Researcher: The target is arylmalonate decarboxylase from Ferroplasmaceae, and the site spans several helices and neighbouring loops.

Target sequence: MWLGTPYIKERTDEEKAYFAGKGFNVTGSCGLNKVYALDIADTELDEIRAMIDKNIDSVKNSEIIYISCTAMTTSKILDKLSIIYRKPVISENSAILWKISRITGNPVKIPGLQYI

Starting minibinder, 78 residues: SREEILRQIKELLRKIFRSMKKELRKRKIVRDAEEFIKRSFKSVYEDFLEAGIPGISAEDLKAIFEDVMEEVMAEDEN

In silico complex, binder last:
């Protein structure tokens, strides 16, 4: 997996260690170094693309892109990112939707999984 | 049943947002933790509306999110 965050490096490194501790092969990570909720909420597609492109080799080595943060409304951009990079792209918000589909037994459209 | 689905969604959201609030207070991830929690509620709610949960109306979803946010945020006031 490749890890993208809106956070400062210290938090991004903590999340990388968390996923590695869960048994994920984290091929790379990058953060946007934001510390205010409104800055994080205003994160645009082009910012995320720039972050991924800067690290494209480690992204290409991953099977999945994980965009961390519940404060970003990601549904409109995850599908676009998935098409651009030809990989599944998930976020914390899409993971919550997945958990709901498992609990309820009702199918829910999960953004960012179009490529699969 | 619809009522059971709503109850399980509400319970899941309580667990998630309580855990997030605890984490934000324990570590300085952002400088404006209360605003971050409020934005997270809004963001998840908007993503749920966009996705559409079968059998769950927008009104039901709004009520769940408002109830959970009020509940989680009030825990610091008591």
């Amino acid at each position: 997996m490749w890890l993208g965050t809106p956070y400062i490096k210290e938090r991004t490194d903590e999340e990388k260690a968390y996923f590695a501790g869960k048994g994920f092969n984290v091929t790379g990570s990058c953060g946007l170094n934001k510390v205010y909720a409104l800055d994080i909420a205003d994160t645009e597609l082009d910012e995320i693309r720039a972050m991924i492109d800067k690290n494209i080799d480690s992204v290409k080595n991953s099977e999945i892109i994980y965009i961390s943060c519940t404060a970003m409304t990601t549904s409109k951009i995850l599908d676009k990112l998935s098409i651009i990079y030809r990989k599944p792209v998930i976020s914390e918000n899409s993971a919550i939707l997945w958990k709901i589909s498992r609990i309820t037994g009702n199918p829910v459209k999960i953004p960012g999984l179009q490529y699969i | 049943s619809r009522e059971e689905i709503l109850r399980q969604i509400k319970e899941l959201l309580r667990k998630i947002f309580r855990s997030m609030k605890k984490e934000l207070r324990k570590r300085k991830i952002v400088r404006d933790a209360e605003e971050f929690i409020k934005r997270s509620f809004k963001s998840v709610y908007e993503d749920f509306l966009e996705a559409g949960i079968p059998g769950i109306s927008a009104e039901d979803l709004k009520a769940i999110f408002e109830d959970v946010m009020e509940e989680v945020m009030a825990e610091d006031e008591n």

Modeller: Every structure and binding outcome here is a computed prediction, not a measurement.

Researcher: The binder's loop residue R31 rests against target V35 and Y36, with a backbone-to-backbone hydrogen bond to V35. Suppose R to Q at position 31 is present. Is the binder predicted to be poorer?

Modeller: No, about as good. Glutamine keeps those contacts, probably because the hydrogen bond needs no particular side chain. The starting design remains the current lead.

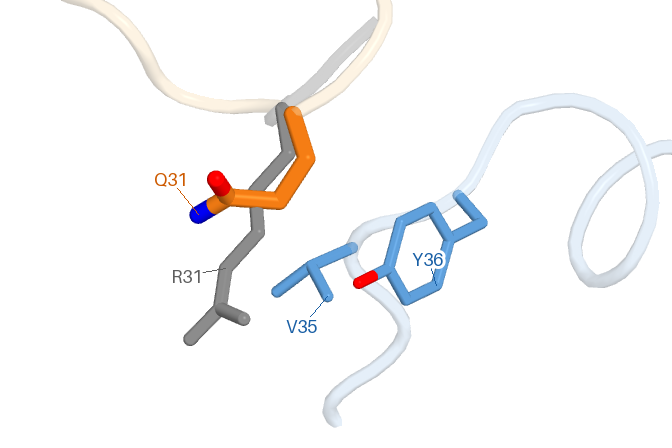
R to Q at position 31 beside target V35 and Y36, with the old side chain gray, the new orange and target residues blue. Dashes in these pictures mark polar contacts in a single prediction; the description keeps to bonds found in a majority of the models.

Researcher: F48, in the binder's second helix, contacts target I96, L97 and I100. What's F to P at position 48 likely to do to binding?

Modeller: Likely diminish it greatly. This candidate cannot be placed reliably on the target. Proline lacks a backbone amide hydrogen and may disrupt the helix.

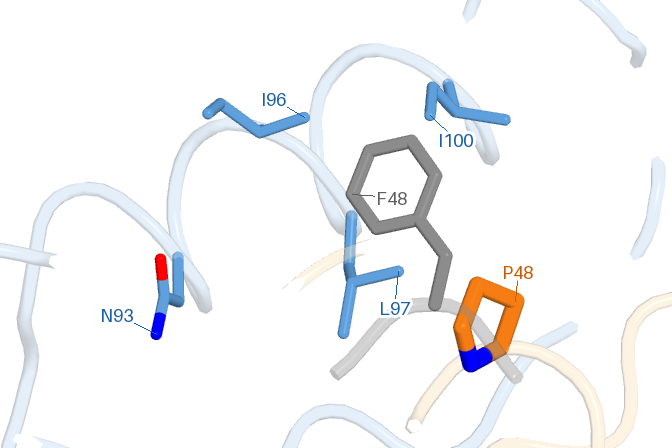
F to P at position 48, with target N93, I96, L97 and I100.

Researcher: Further along that helix, A51 touches target L97. Is predicted binding enhanced by A to G at position 51?

Modeller: No, diminished. Glycine loses L97 and only grazes target K109, while nearby contacts shift. Removing the methyl group probably costs both packing and helix stability.

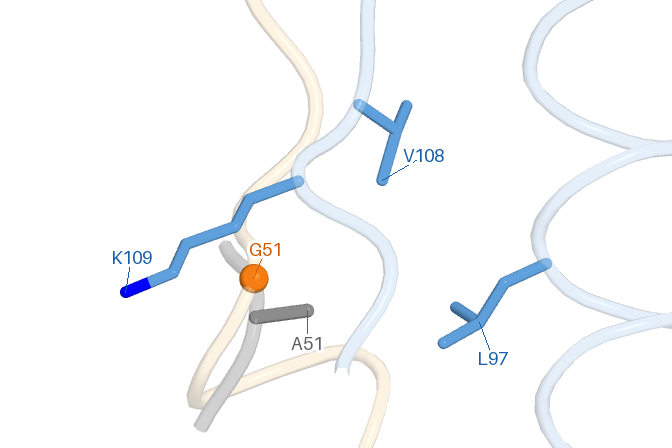
A to G at position 51, with target L97, V108 and K109.

Researcher: I9, in the binder's first helix, meets target I100. I'm curious whether I to L at position 9 leaves the target more firmly bound.

Modeller: No, less firmly, by prediction. Leucine still meets I100, so the contacts don't explain the loss.

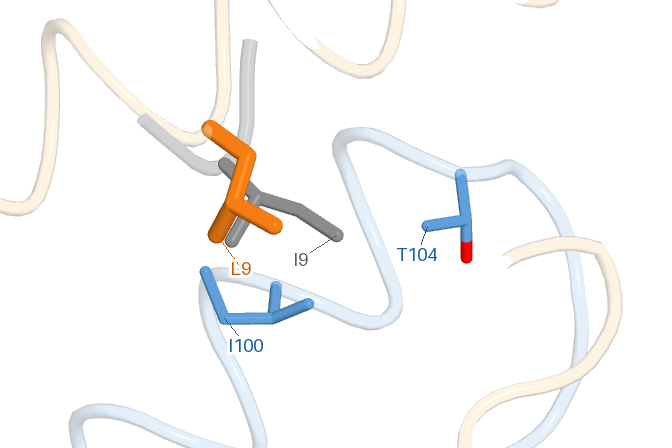
I to L at position 9, with target I100 and T104.

Researcher: Binder L12, in the first helix, touches target K99, I100 and I103, while F48 covers target I96, L97 and I100. With L to F at position 12 and F to V at position 48, is the binder predicted to be poorer?

Modeller: No, better, and this becomes the current lead. F12 adds target I96 to its contacts, while V48 gives it up but keeps L97 and I100. A ring on one helix may compensate for a smaller side chain on the other, though neither mutation can be credited alone.

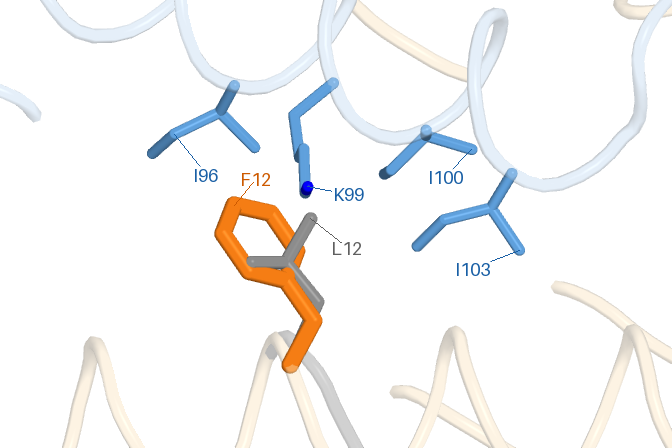
L to F at position 12, with target I96, K99, I100 and I103.

Researcher: In this lead, binder R31 also hydrogen-bonds to target Y36. What's R to K at position 31 likely to do to binding?

Modeller: Likely nothing, so arginine stays. Lysine loses that bond but retains the packing and the backbone bond to target V35, suggesting the extra bond matters little.

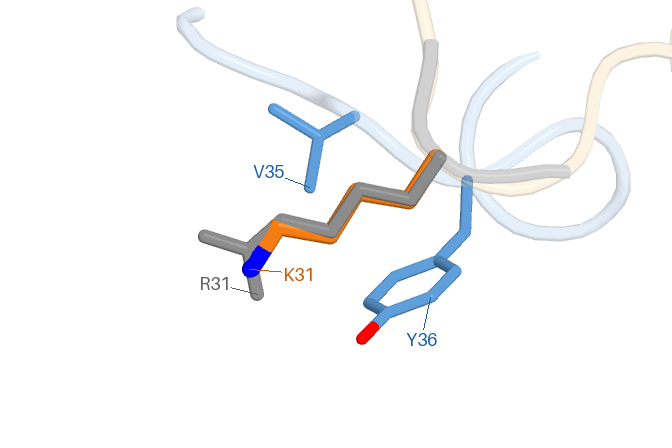
R to K at position 31, with target V35 and Y36.

Researcher: In the same binder loop, I29 lies against target Y7 and R11. Is modelled binding enhanced by I to F at position 29?

Modeller: Yes, enhanced, making this the current lead. Phenylalanine has the same partners, and binder E46 gains a hydrogen bond to target T73. A flat ring plausibly fits better against tyrosine and arginine.

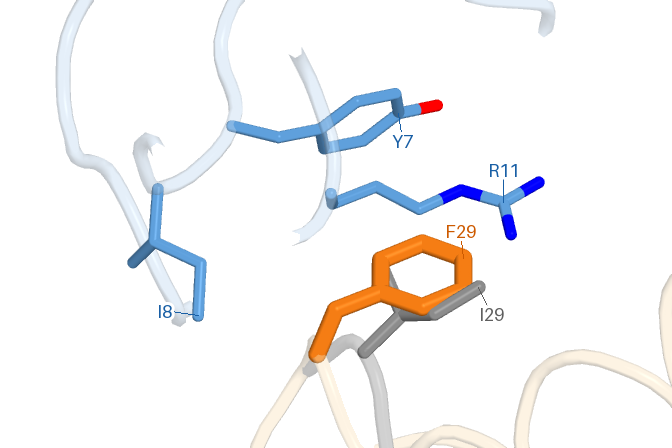
I to F at position 29, with target Y7, I8 and R11.

Researcher: The binder's first-helix R27 forms a salt bridge with target E14, near target R11. On its second helix, E35 touches target A37, and D47 hydrogen-bonds to target T74, S75 and N93. Its loop residue I53 contacts target L97, I100, T104 and V108. Do R to N at position 27, E to Q at position 35, D to N at position 47 and I to V at position 53 leave the target more firmly bound?

Modeller: No, less firmly in the prediction. N27 hydrogen-bonds to E14, Q35 and N47 make only glancing contact, and V53 keeps just I100 and T104. Losing aspartate's hydrogen-bond network is a plausible cause, but it isn't isolated.

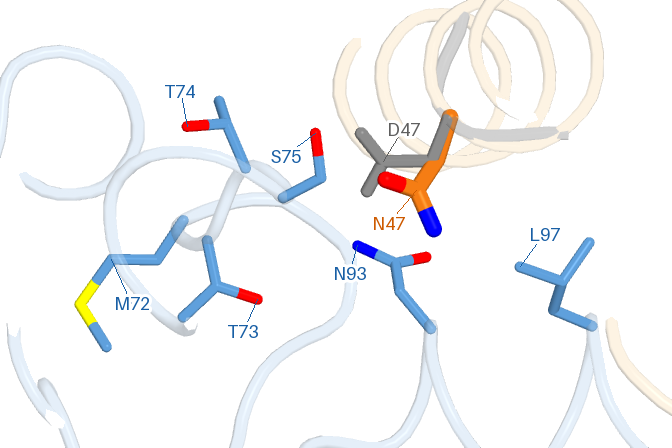
D to N at position 47, with target T73, T74, S75 and N93.

Researcher: Binder R27 pairs with target E14, and F29 touches target Y7 and R11. Suppose we have R to H at position 27 and F to Y at position 29. Is predicted binding poorer?

Modeller: No, about as good, and the current lead stands. Histidine hydrogen-bonds to E14 and tyrosine keeps both partners, so each seems an adequate substitute.

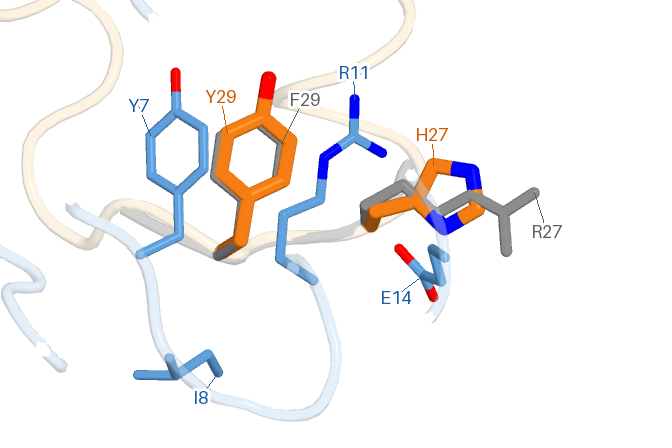
R to H at position 27 and F to Y at position 29, with target Y7, R11 and E14.

Researcher: Binder E35 leans on target A37. What's E to P at position 35 likely to do to binding?

Modeller: Likely nothing. Proline hardly reaches A37, suggesting that contact is dispensable. It sits near the helix's start, where proline is generally easier to accommodate.

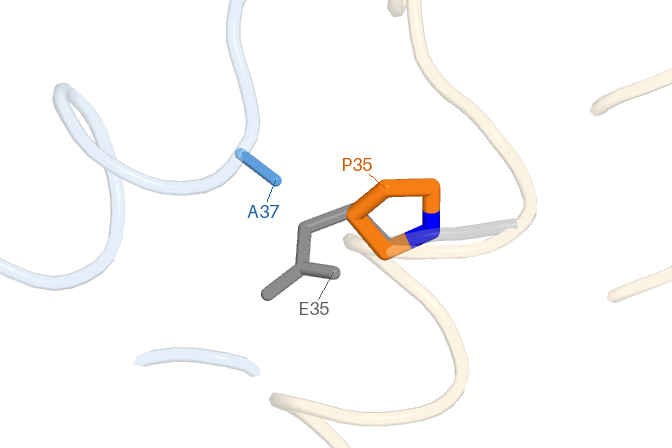
E to P at position 35, with target A37.

Researcher: S40, in the binder's second helix, hydrogen-bonds to target T70, while R27 pairs with target E14. Is predicted binding enhanced by R to E at position 27 with S to L at position 40?

Modeller: No, greatly diminished. E27 forms a salt bridge with target R11, but binder E23 loses its own. Leucine touches target T70 and A71 without the hydrogen bond. Either the rearranged charges or the added bulk could be responsible.

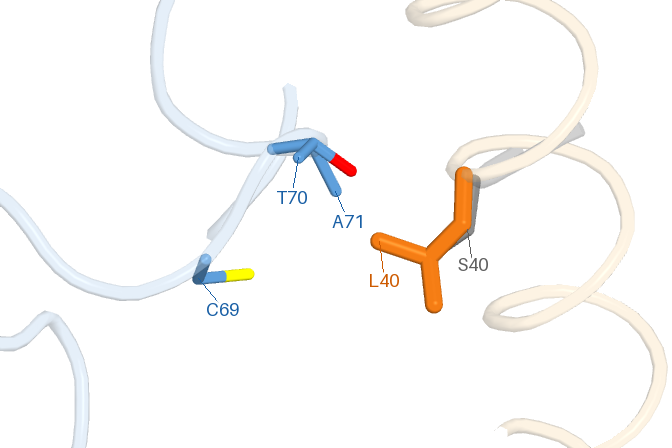
S to L at position 40, with target C69, T70 and A71.

Researcher: Binder S40 bonds to target T70, and V44, a helical turn later, touches target T70 and I96. In the binder's following loop, I53 reaches target L97, I100, T104 and V108, and I56 meets T104. Do S to I at position 40, V to A at position 44, I to L at position 53 and I to V at position 56 give a firmer hold?

Modeller: No, a weaker one is predicted. The new isoleucine touches target T70 and A71 without hydrogen bonding, A44 and V56 scarcely reach the target, and L53 keeps only I100. The lost bond and thinner packing may both contribute.

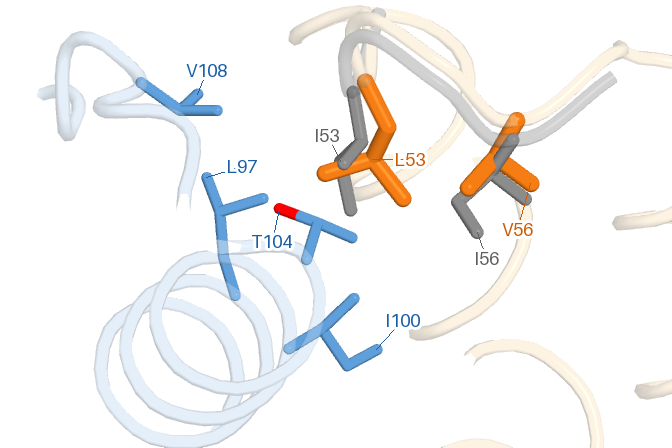
I to L at position 53 and I to V at position 56, with target L97, I100, T104 and V108.

Researcher: Binder R27, S40, P54 and I56 contact target E14, T70, N106 and T104, respectively. Suppose we have R to Y at position 27, S to L at position 40, P to T at position 54 and I to N at position 56. Is predicted binding poorer?

Modeller: Yes, far poorer. Y27 touches E14 without a salt bridge, L40 meets target T70 and A71 without a hydrogen bond, and loop residues T54 and N56 make no lasting contact. Replacing serine is a recurring suspect, though always alongside other mutations.

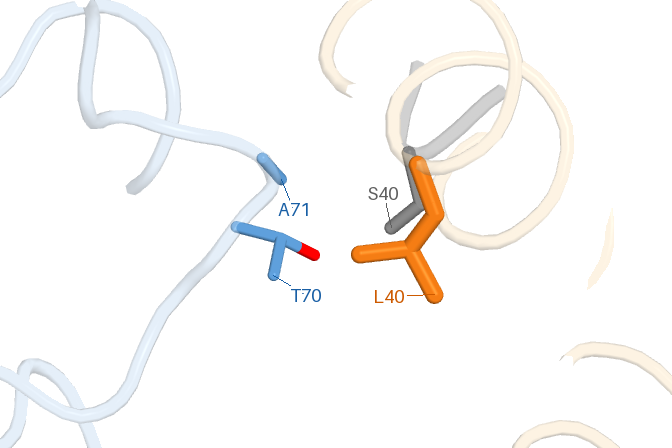
S to L at position 40, with target T70 and A71.

Researcher: The binder's first-helix I5 touches target T104, and its loop residue V30 touches target V35. What are I to K at position 5 and V to L at position 30 likely to do to binding?

Modeller: Likely nothing, so neither is kept. Both contacts persist. Lysine adds a hydrogen bond to T104's backbone, perhaps offset by binder D47 losing one to target T74.

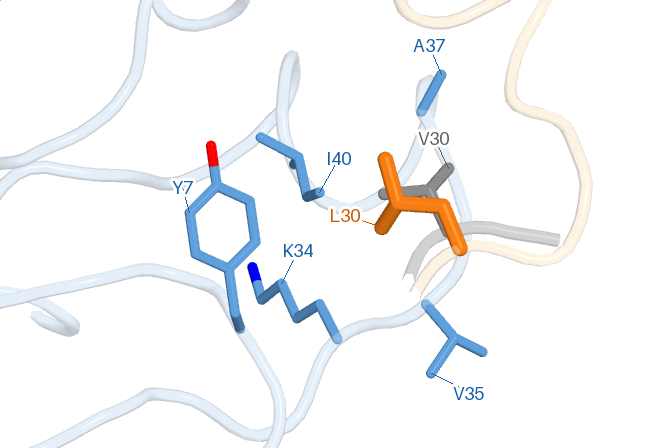
V to L at position 30, with target Y7, K34 and V35.

Researcher: On the binder's second helix, R39 only brushes target A37, L38, A41, T70 and A71, and E46 hydrogen-bonds to target T73. Binder I53 contacts the patch around target I100, while third-helix D60 has no stable partner. Is predicted binding enhanced by R to Q at position 39, E to L at position 46, I to L at position 53 and D to E at position 60?

Modeller: Yes, enhanced, and this becomes the current lead. Q39 settles against target A41 and A71, L46 just grazes T73, L53 keeps only I100, and E60 remains unengaged. Glutamine may fit the small alanines better than arginine does, but its contribution isn't isolated.

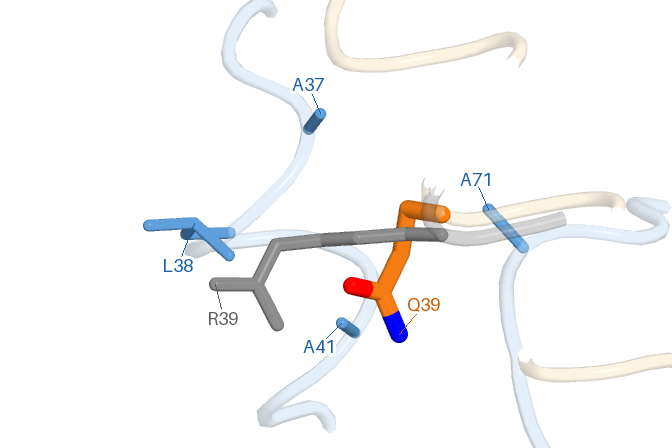
R to Q at position 39, with target A37, L38, A41 and A71.

Researcher: The binder's first-helix Q8 skims target I103, R27 pairs with target E14, second-helix E50 touches target S75, and third-helix A63 has no regular contact. Do Q to R at position 8, R to G at position 27, E to A at position 50 and A to K at position 63 leave the target more firmly bound?

Modeller: No, just as firmly, by prediction. R8 rests on I103, A50 hardly meets S75, and G27 and K63 have no lasting contact. The salt bridge to E14 therefore seems dispensable.

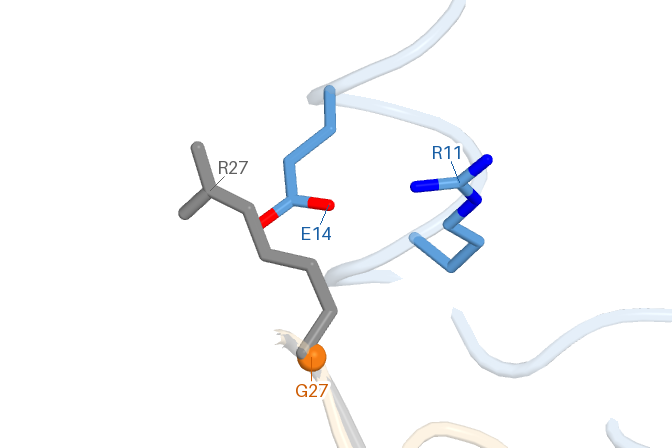
R to G at position 27, with target R11 and E14.

Researcher: Which candidate is best overall?

Modeller: The one carrying F12, F29, Q39, L46, V48, L53 and E60. It is predicted to bind far better than the start, with a confidently modelled interface.

Its sequence: SREEILRQIKEFLRKIFRSMKKELRKRKFVRDAEEFIKQSFKSVYLDVLEAGLPGISAEELKAIFEDVMEEVMAEDEN

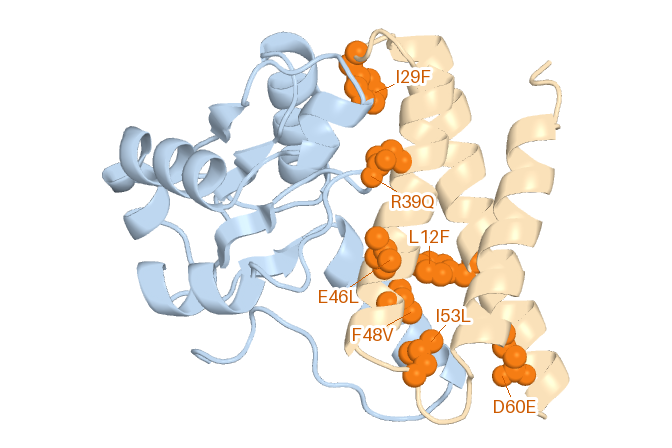
The final complex, with the target pale blue, the binder pale orange and side chains differing from the start as orange spheres.

Researcher: What does this target want from a binder?

Modeller: The predictions favor hydrophobic cover for target I96, L97, I100 and I103, supplied by binder I9, A51, and F12 paired with V48. They favor an aromatic ring at position 29 against target Y7 and R11, and a backbone bond from position 31, where several side chains serve.

Around target T70 to S75, they favor keeping the binder's small hydrogen-bonding S40, S43 and D47, with Q39 nearby, although none is tested alone. They argue against proline at 48, glycine at 51, leucine at 9 and, less certainly, bulky hydrophobic side chains at 40.